A glutamate on a target helix, within hydrogen-bonding reach of the antibody's first heavy-chain loop, was the most distinctive residue of this site. The target was a DUF3240 domain-containing protein from Bacteroidia, possibly a single domain of it, and the binder was an antibody Fv. No design was made or assayed; all structures and binding effects are predictions.

Target sequence: MKLIYCTCNVSMLETLVEIIEEEKISEYQIVEQVLAKSRRSEPRLNTAVWPGYNSAVFMQVNDEEKVINFVNRIKEVNGSIFNPAELITVCVWKLDDYIFE

Starting antibody: VH: EVHLLESGGNLVQPGGSLRLSCAASGFFMKIYTMSWVRQAPGKGLEWVSGVRGGDGTTDYADAVKGRFTITRDNSKNTLYLQMNSLRAEDTAIYYCAKMRRFGYSITISSWGQGTLVTVSS VL: DIQMTQSPSSLSASVGDRVTITCQASQDIYNYLAWYQQKPGKAPELRIYDASSLYTGVPSRFSGSGSGTDFTFTISSLQPEDIATYYCQQAITYPLTFGPGTKVDIK

This is the structural model for those sequences.
């Protein structure tokens, strides 16, 4: 059982959740608004088109192939992105215990 | 299971008004971009209007600007199209569409079965 | 707006035949091209996205190719259930625009 944690600009939440659904990941929770700090960079003003908040999604995935496929899909999206503010962060943990079936 | 069910299609006279509804299930409508697409009898497909996921920004085809209003009630998971000043050329089957946005690609992953709007005297 | 054209407007073929439909965009749309199947009396269904990628659950006899302005949709072995009108759609910008459709029928 793996826990997958993703964060992204709110503008990318739709893309992220679509990938989750297409990969048949059925257990996930969305935190619509999170405060986030990343690696140091000089500020560049975002336009009003790109909101200044992040979102987060937690996924509980039992199928290792789904985990691999999901991570590969996120790598593909990040590889095609022109705006660095649209990059999706992915962290994967092994779970020692899981009670929700 | 994504399911989209349109309702509200009817016969209406030119200049009349009509409100279409699309009840959605199997996904959080709030997150996704939603659209209305129409098809006149025996004709092709025409995008009518859309509402973006997240911020709710709306957009309209030129043919319907100022006459149609797209809205979304996230608490009811329902999409609406308010159609005013209806014309004969608005006669079509109206489909509710769940958009699939992947990077810059904009496609329709799910369609409802449609609701018929007929505008005639 | 981006104009989309399709060819042919209609075709008839036998079960097992290879069927090819073309689509052209009025400007470069890279690979942002989708193909929809609309069976008689039904709503359209997505078959191909990004010019060549099969949508979930789509049979492998369907394929797409092309980039830029010229695109092709192929059914490698036509089946009775493939009777439909097929539409291409440019997927790069609003307003979304569709080709006029290609009606596919069985002899």

Numbering is sequential along each chain, and antibody residues are marked heavy or light. The glutamate, target E14, shared its helix with L13, T15, V17, E18, I19 and E22. Heavy K30 to T33 in CDR-H1 lay against this helix and nearby target E32, while CDR-H3 offered salt bridges from heavy K98 to E18 and heavy R100 to E22. Each round was compared with the incumbent, the best design up to that point.

Round 1 introduced heavy T33H, which was predicted to weaken binding severely. The threonine had hydrogen-bonded to target E14 through both backbone and side chain, whereas the variant had no reliable pose. The larger imidazole may have been unable to reproduce that geometry in these surroundings.

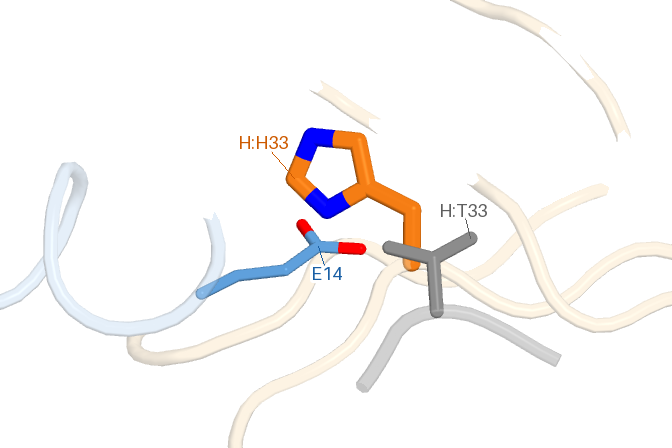
Heavy T33H beside target E14, with the old side chain gray, the new one orange and target residues blue. Each close-up shows one of several predicted models, with close polar atoms joined by dashes; the text goes by what most predictions agree on, which may be fewer bonds.

Round 2 combined heavy I31G/R101M with light Y55F, and the modelled interface deteriorated sharply. Heavy I31 had covered target L13 and V17, and heavy R101 had lain against E14 with a backbone hydrogen bond to T15; light Y55 had no consistent contact. Losing hydrophobic cover or positive charge could explain the uncertain placement, but the changes were not separated.

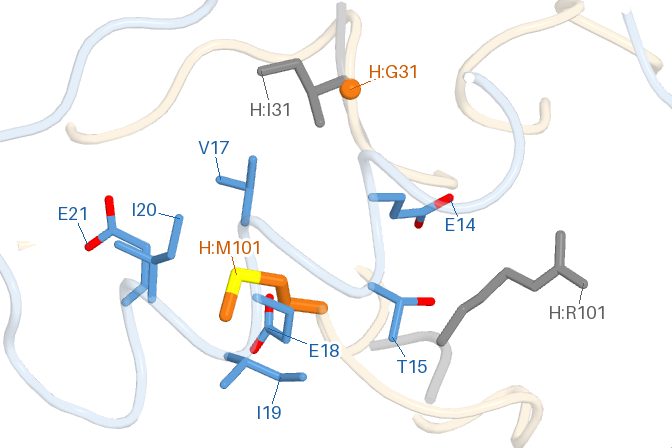
Heavy I31G/R101M overlaid on the earlier pose, with target E14, T15, V17 and E18 among the residues drawn.

With heavy T33Y in round 3, the modelled interaction became weaker. No dependable pose remained to show what replaced the threonine's bonds to target E14. Tyrosine retains a hydroxyl but holds it much farther from the backbone, probably too far for the same bond.

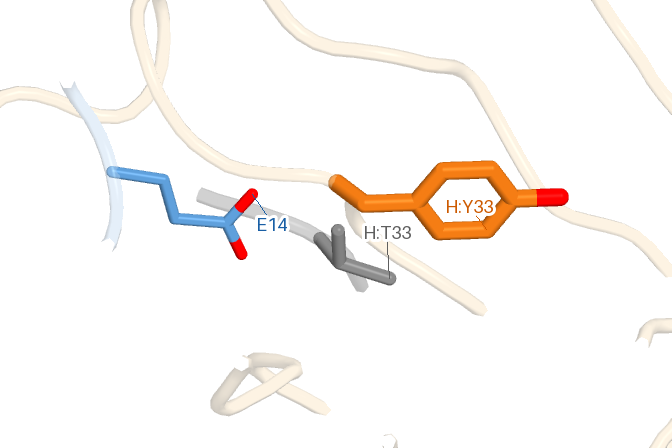
Heavy T33Y near target E14.

Heavy Y32E, in round 4, was predicted to be highly damaging. The tyrosine had rested on target V17 and E18, and the variant could not be placed with confidence. Glutamate presumably gave up that ring packing while bringing negative charge to an already acidic helix.

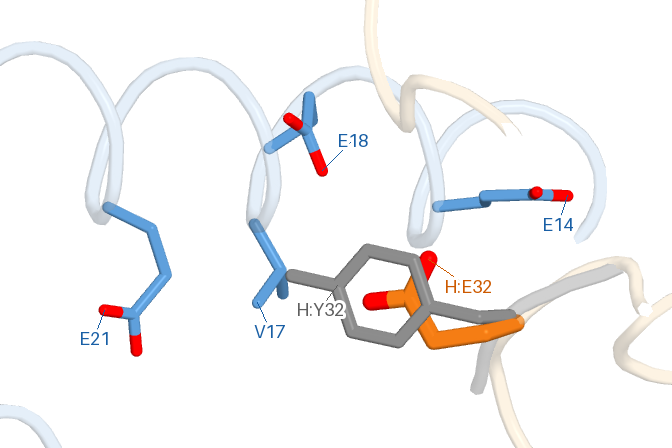
Heavy Y32E overlaid on the earlier pose, near target E14, V17, E18 and E21.

In round 5, heavy Y32F was predicted to strengthen binding and entered the incumbent. The ring kept target V17 and E18 and also reached E14, while heavy F102 gained packing on E18. Removing the hydroxyl may have let the ring settle more closely against the valine and the aliphatic stems of the glutamates.

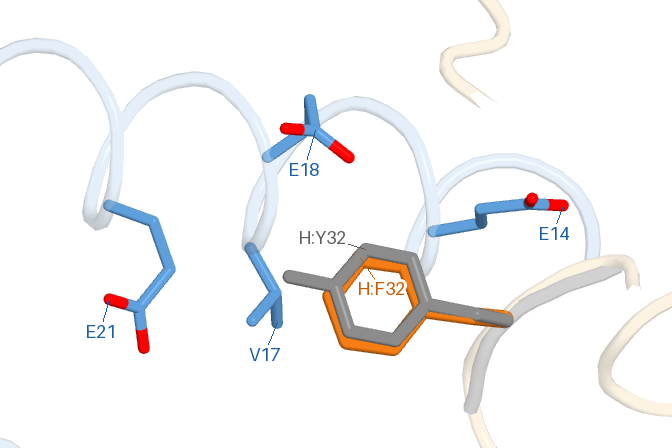
Heavy Y32F with target E14, V17, E18 and E21.

Round 6 brought heavy G53Y/K98N/F102Q, and the modelled interaction became much weaker. Heavy G53 in CDR-H2 had only grazed target E14, heavy K98 had paired with E18, and heavy F102 had contacted E18, I19 and E22. Added bulk, a lost salt bridge or reduced hydrophobicity could each have left the pose unresolved.

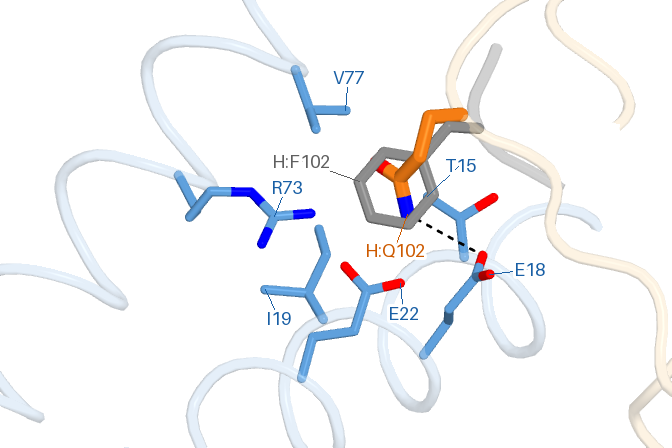
Heavy F102Q among target T15, E18, I19, E22, R73 and V77.

Heavy F32I/T33A/G53Q, in round 7, was predicted to weaken binding greatly. All three positions had bordered target E14, and no credible pose emerged. The variant lacked both the ring over target V17 and E18 and the hydroxyl bonded to E14, although neither loss could be blamed individually.

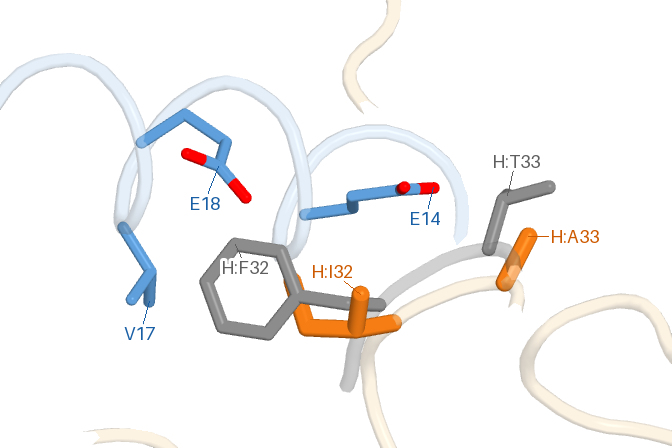
Heavy F32I/T33A beside target E14, V17 and E18.

After heavy M99R in round 8, the modelled interface deteriorated markedly. The methionine had made only glancing contact with target E14 and E18. Arginine would seem suited to these acids, yet the variant had no reliable placement, and the contacts did not explain why.

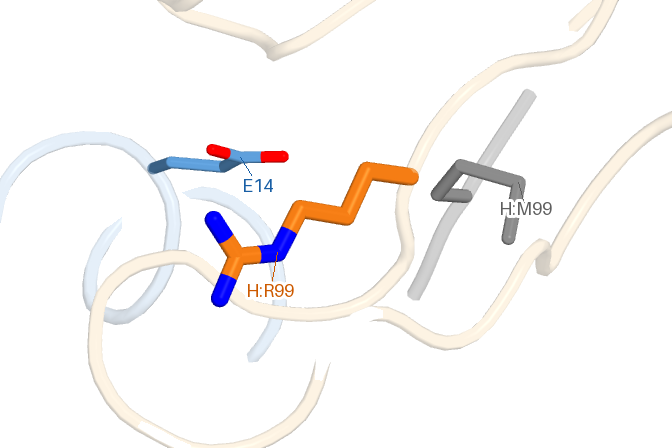
Heavy M99R near target E14.

Round 9 joined heavy T33H/M99R/R101K, which was predicted to be advantageous, and all three changes were carried forward. Heavy R99 formed a salt bridge with target E14, while heavy H33 retained only the backbone bond to it. Heavy K101 preserved the arginine's contacts with E14 and T15.

Elsewhere, heavy G103 gained a backbone bond to target T15, heavy F102 reached E76 and heavy Y104 reached I81. Packing was lost between heavy K30 and target E32, and from heavy F32 and F102 to E18. Since heavy T33H and M99R had each scored poorly alone, the changes probably depended on one another, perhaps with the arginine replacing the threonine's side-chain bond to E14.

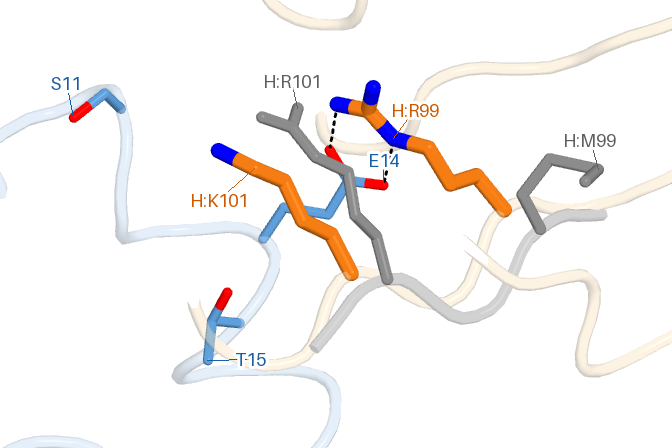
Heavy M99R/R101K with target S11, E14 and T15.

In round 10, heavy F28W/H33L with light T56N was predicted to be severely damaging. Heavy F28 had packed against target Y28 and I30 on a strand, heavy H33 had bonded to E14, and light T56 had no steady partner. The pose became uncertain, possibly through crowding at the strand or loss of polarity beside E14.

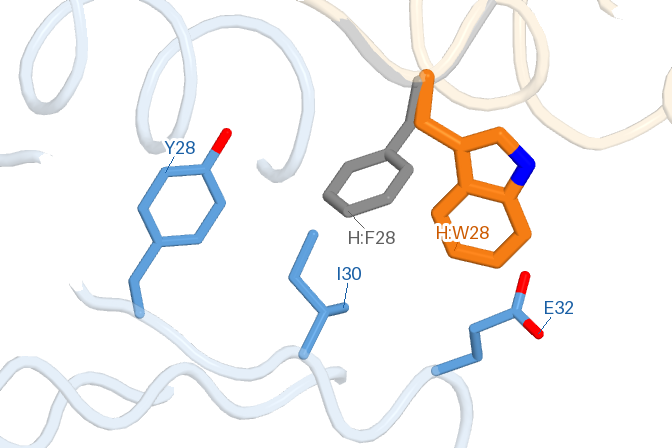
Heavy F28W overlaid on the earlier pose, near target Y28, I30 and E32.

The changes in round 11 were heavy F28E/F32K and light Y49Q, and the modelled interaction became far weaker. The phenylalanines had covered target Y28, I30, E14 and V17, while framework residue light Y49 had just brushed R73. No firm pose was obtained; placing charges against largely nonpolar patches was a plausible cause, though not an isolated one.

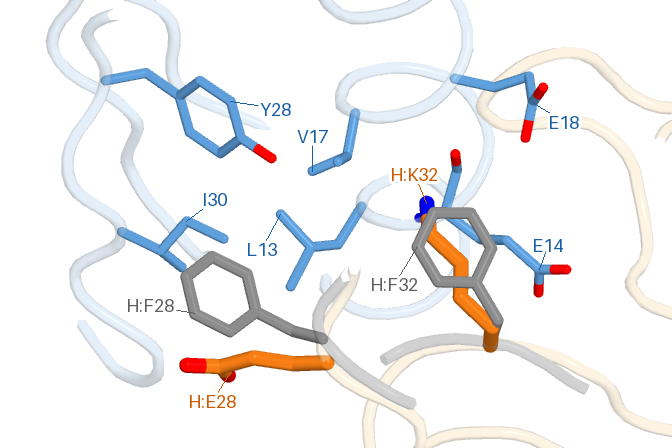
Heavy F28E/F32K overlaid on the earlier pose, with target L13, E14, V17, E18, Y28 and I30.

Heavy F28H, alone in round 12, was predicted to weaken binding substantially. Packing on target Y28 and I30 gave way to an uncertain pose. Histidine is aromatic but smaller and more polar, suggesting that this patch favored the size and hydrophobicity of a phenyl ring.

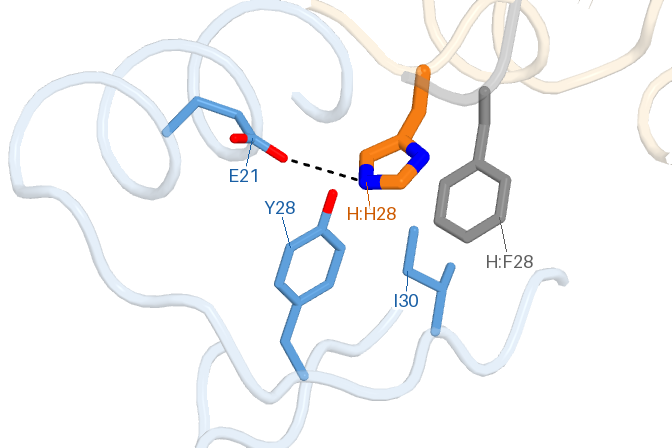
Heavy F28H beside target E21, Y28 and I30.

With heavy R99Y in round 13, the modelled interface deteriorated. The salt bridge to target E14 was reduced to marginal contact with E14 and E18. Heavy H33 gained hydrogen bonding and packing on E14, and heavy F32 regained E18, but CDR-H3 lost the contacts with T15, E76 and I81 acquired in round 9. In this background, the arginine apparently helped position the loop.

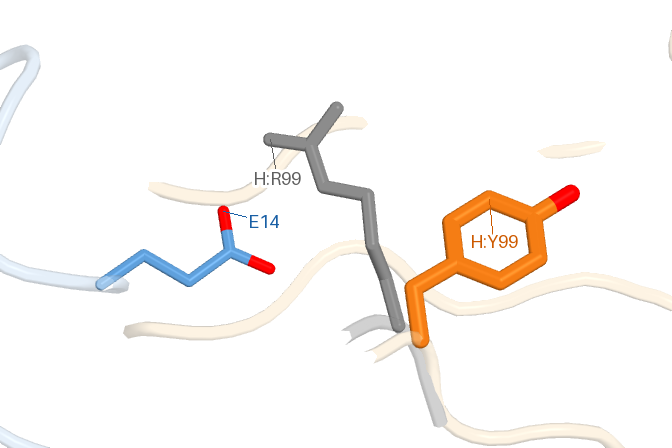
Heavy R99Y near target E14.

Round 14 introduced heavy R100G, which was predicted to be strongly damaging. The arginine had lain across target E18 and paired with E22, despite the like charge of nearby R73. Glycine removed any such repulsion but also the packing and salt bridge, and may have loosened the loop; the variant had no dependable pose.

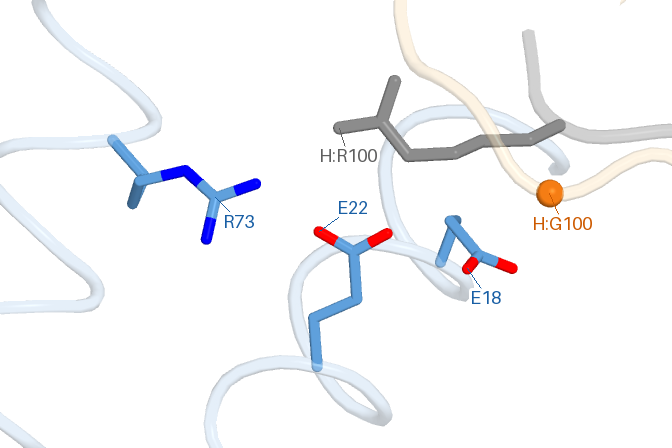
Heavy R100G with target E18, E22 and R73.

After heavy F102I in round 15, the modelled interaction became stronger, and the change joined the incumbent. The phenylalanine had contacted target I19, E76 and V77, whereas the isoleucine packed on E18. A compact, branched side chain may have suited the loop better, but the contacts alone did not account for the gain.

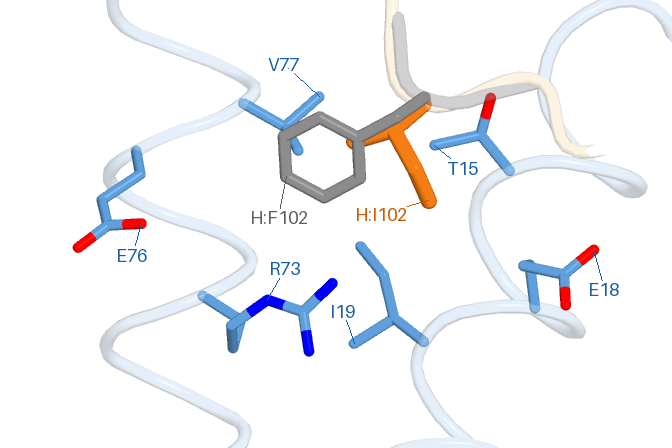
Heavy F102I among target T15, E18, I19, R73, E76 and V77.

Heavy I31N, in round 16, was predicted to weaken binding sharply. The isoleucine had sat on target L13 and V17, and the variant could not be positioned reliably. An amide would probably find no hydrogen-bond partner among those nonpolar side chains.

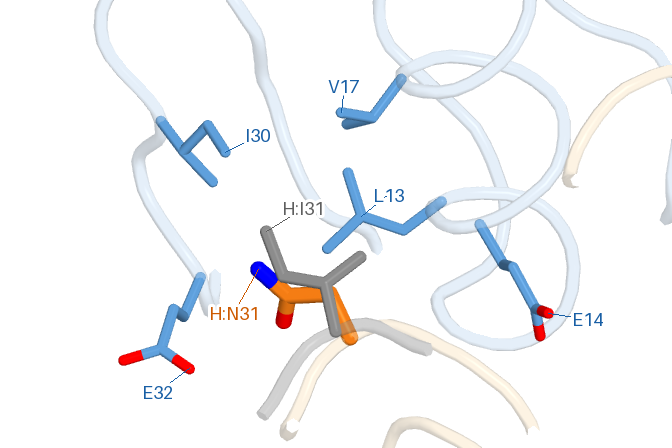
Heavy I31N overlaid on the earlier pose, near target L13, E14, V17, I30 and E32.

In round 17, heavy I31F was predicted to be tolerated, with essentially no change, and the incumbent kept isoleucine. The ring retained target L13 and exchanged V17 for I30. Hydrophobic character thus seemed to matter more here than exact shape.

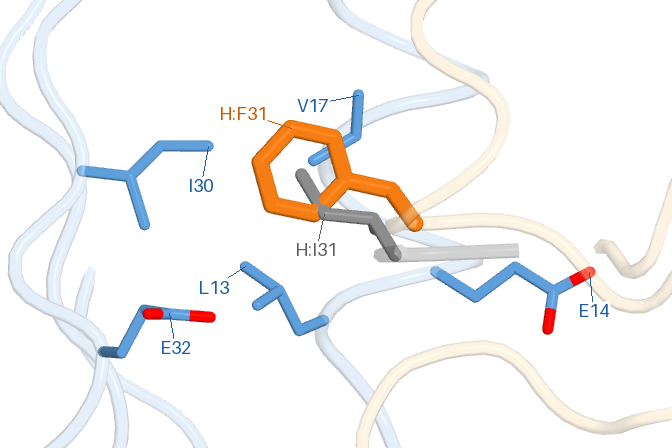
Heavy I31F with target L13, E14, V17, I30 and E32.

With heavy F32L in round 18, the modelled interface deteriorated greatly. The ring had by then spanned target E14, V17 and E18, but leucine reached only E14. Heavy F27 gained target V17 and I30, and heavy E1 formed a backbone bond to E21. However, heavy I31 lost V17, heavy R99 its salt bridge and heavy G103 its bond to T15, suggesting that the flat ring had held both loops in register.

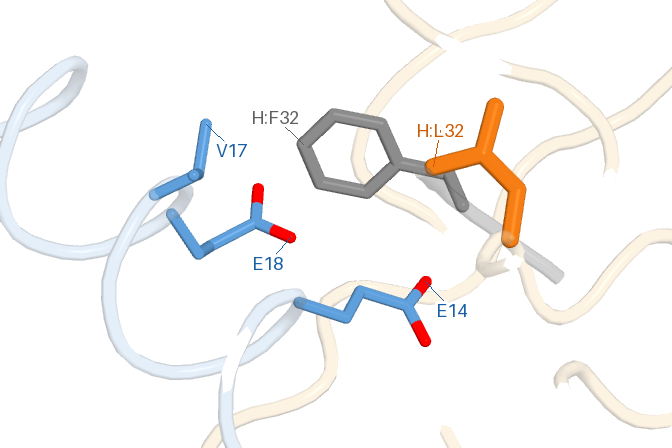
Heavy F32L beside target E14, V17 and E18.

The best design overall was the round 15 incumbent, carrying heavy Y32F/T33H/M99R/R101K/F102I and an unchanged light chain. It was predicted to bind far better than the starting antibody, with moderate confidence in the modelled interface.

Final antibody: VH: EVHLLESGGNLVQPGGSLRLSCAASGFFMKIFHMSWVRQAPGKGLEWVSGVRGGDGTTDYADAVKGRFTITRDNSKNTLYLQMNSLRAEDTAIYYCAKRRKIGYSITISSWGQGTLVTVSS VL: DIQMTQSPSSLSASVGDRVTITCQASQDIYNYLAWYQQKPGKAPELRIYDASSLYTGVPSRFSGSGSGTDFTFTISSLQPEDIATYYCQQAITYPLTFGPGTKVDIK

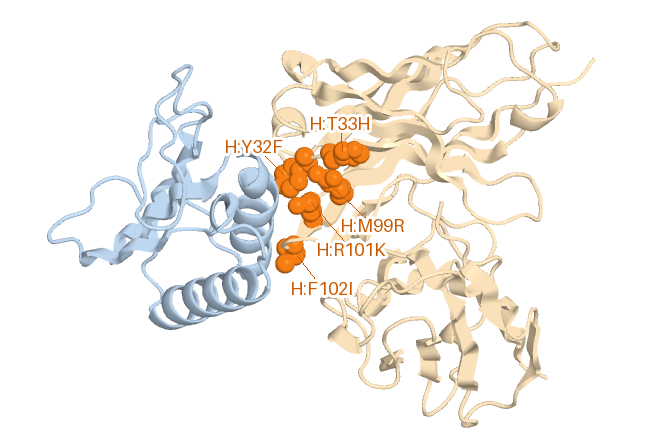
The whole final complex, with the target pale blue, the antibody pale orange and side chains that differ from the start as orange spheres.

Against this target, the predictions favored positive charges facing the acidic helix: heavy K98 at target E18, heavy R100 at E22, and heavy R99 at E14, the last helping only alongside heavy H33 and K101. Heavy K30 paired with target E32, the backbone of heavy K101 and G103 bonded to T15, and heavy Y104 packed on I81 and F82 while bonding to the F82 backbone and E86, although these contacts were not tested individually.

The nonpolar contacts favored phenylalanine at heavy 28 against target Y28, isoleucine or phenylalanine at heavy 31 over L13, phenylalanine at heavy 32 across V17 and its neighboring glutamates, and isoleucine at heavy 102 against E18. The predictions disfavored polar replacements at heavy 28 and 31, loss of the ring at heavy 32, removal of the arginine at heavy 100, and isolated changes at heavy 33 or 99, where the residues around target E14 appeared to act as a group.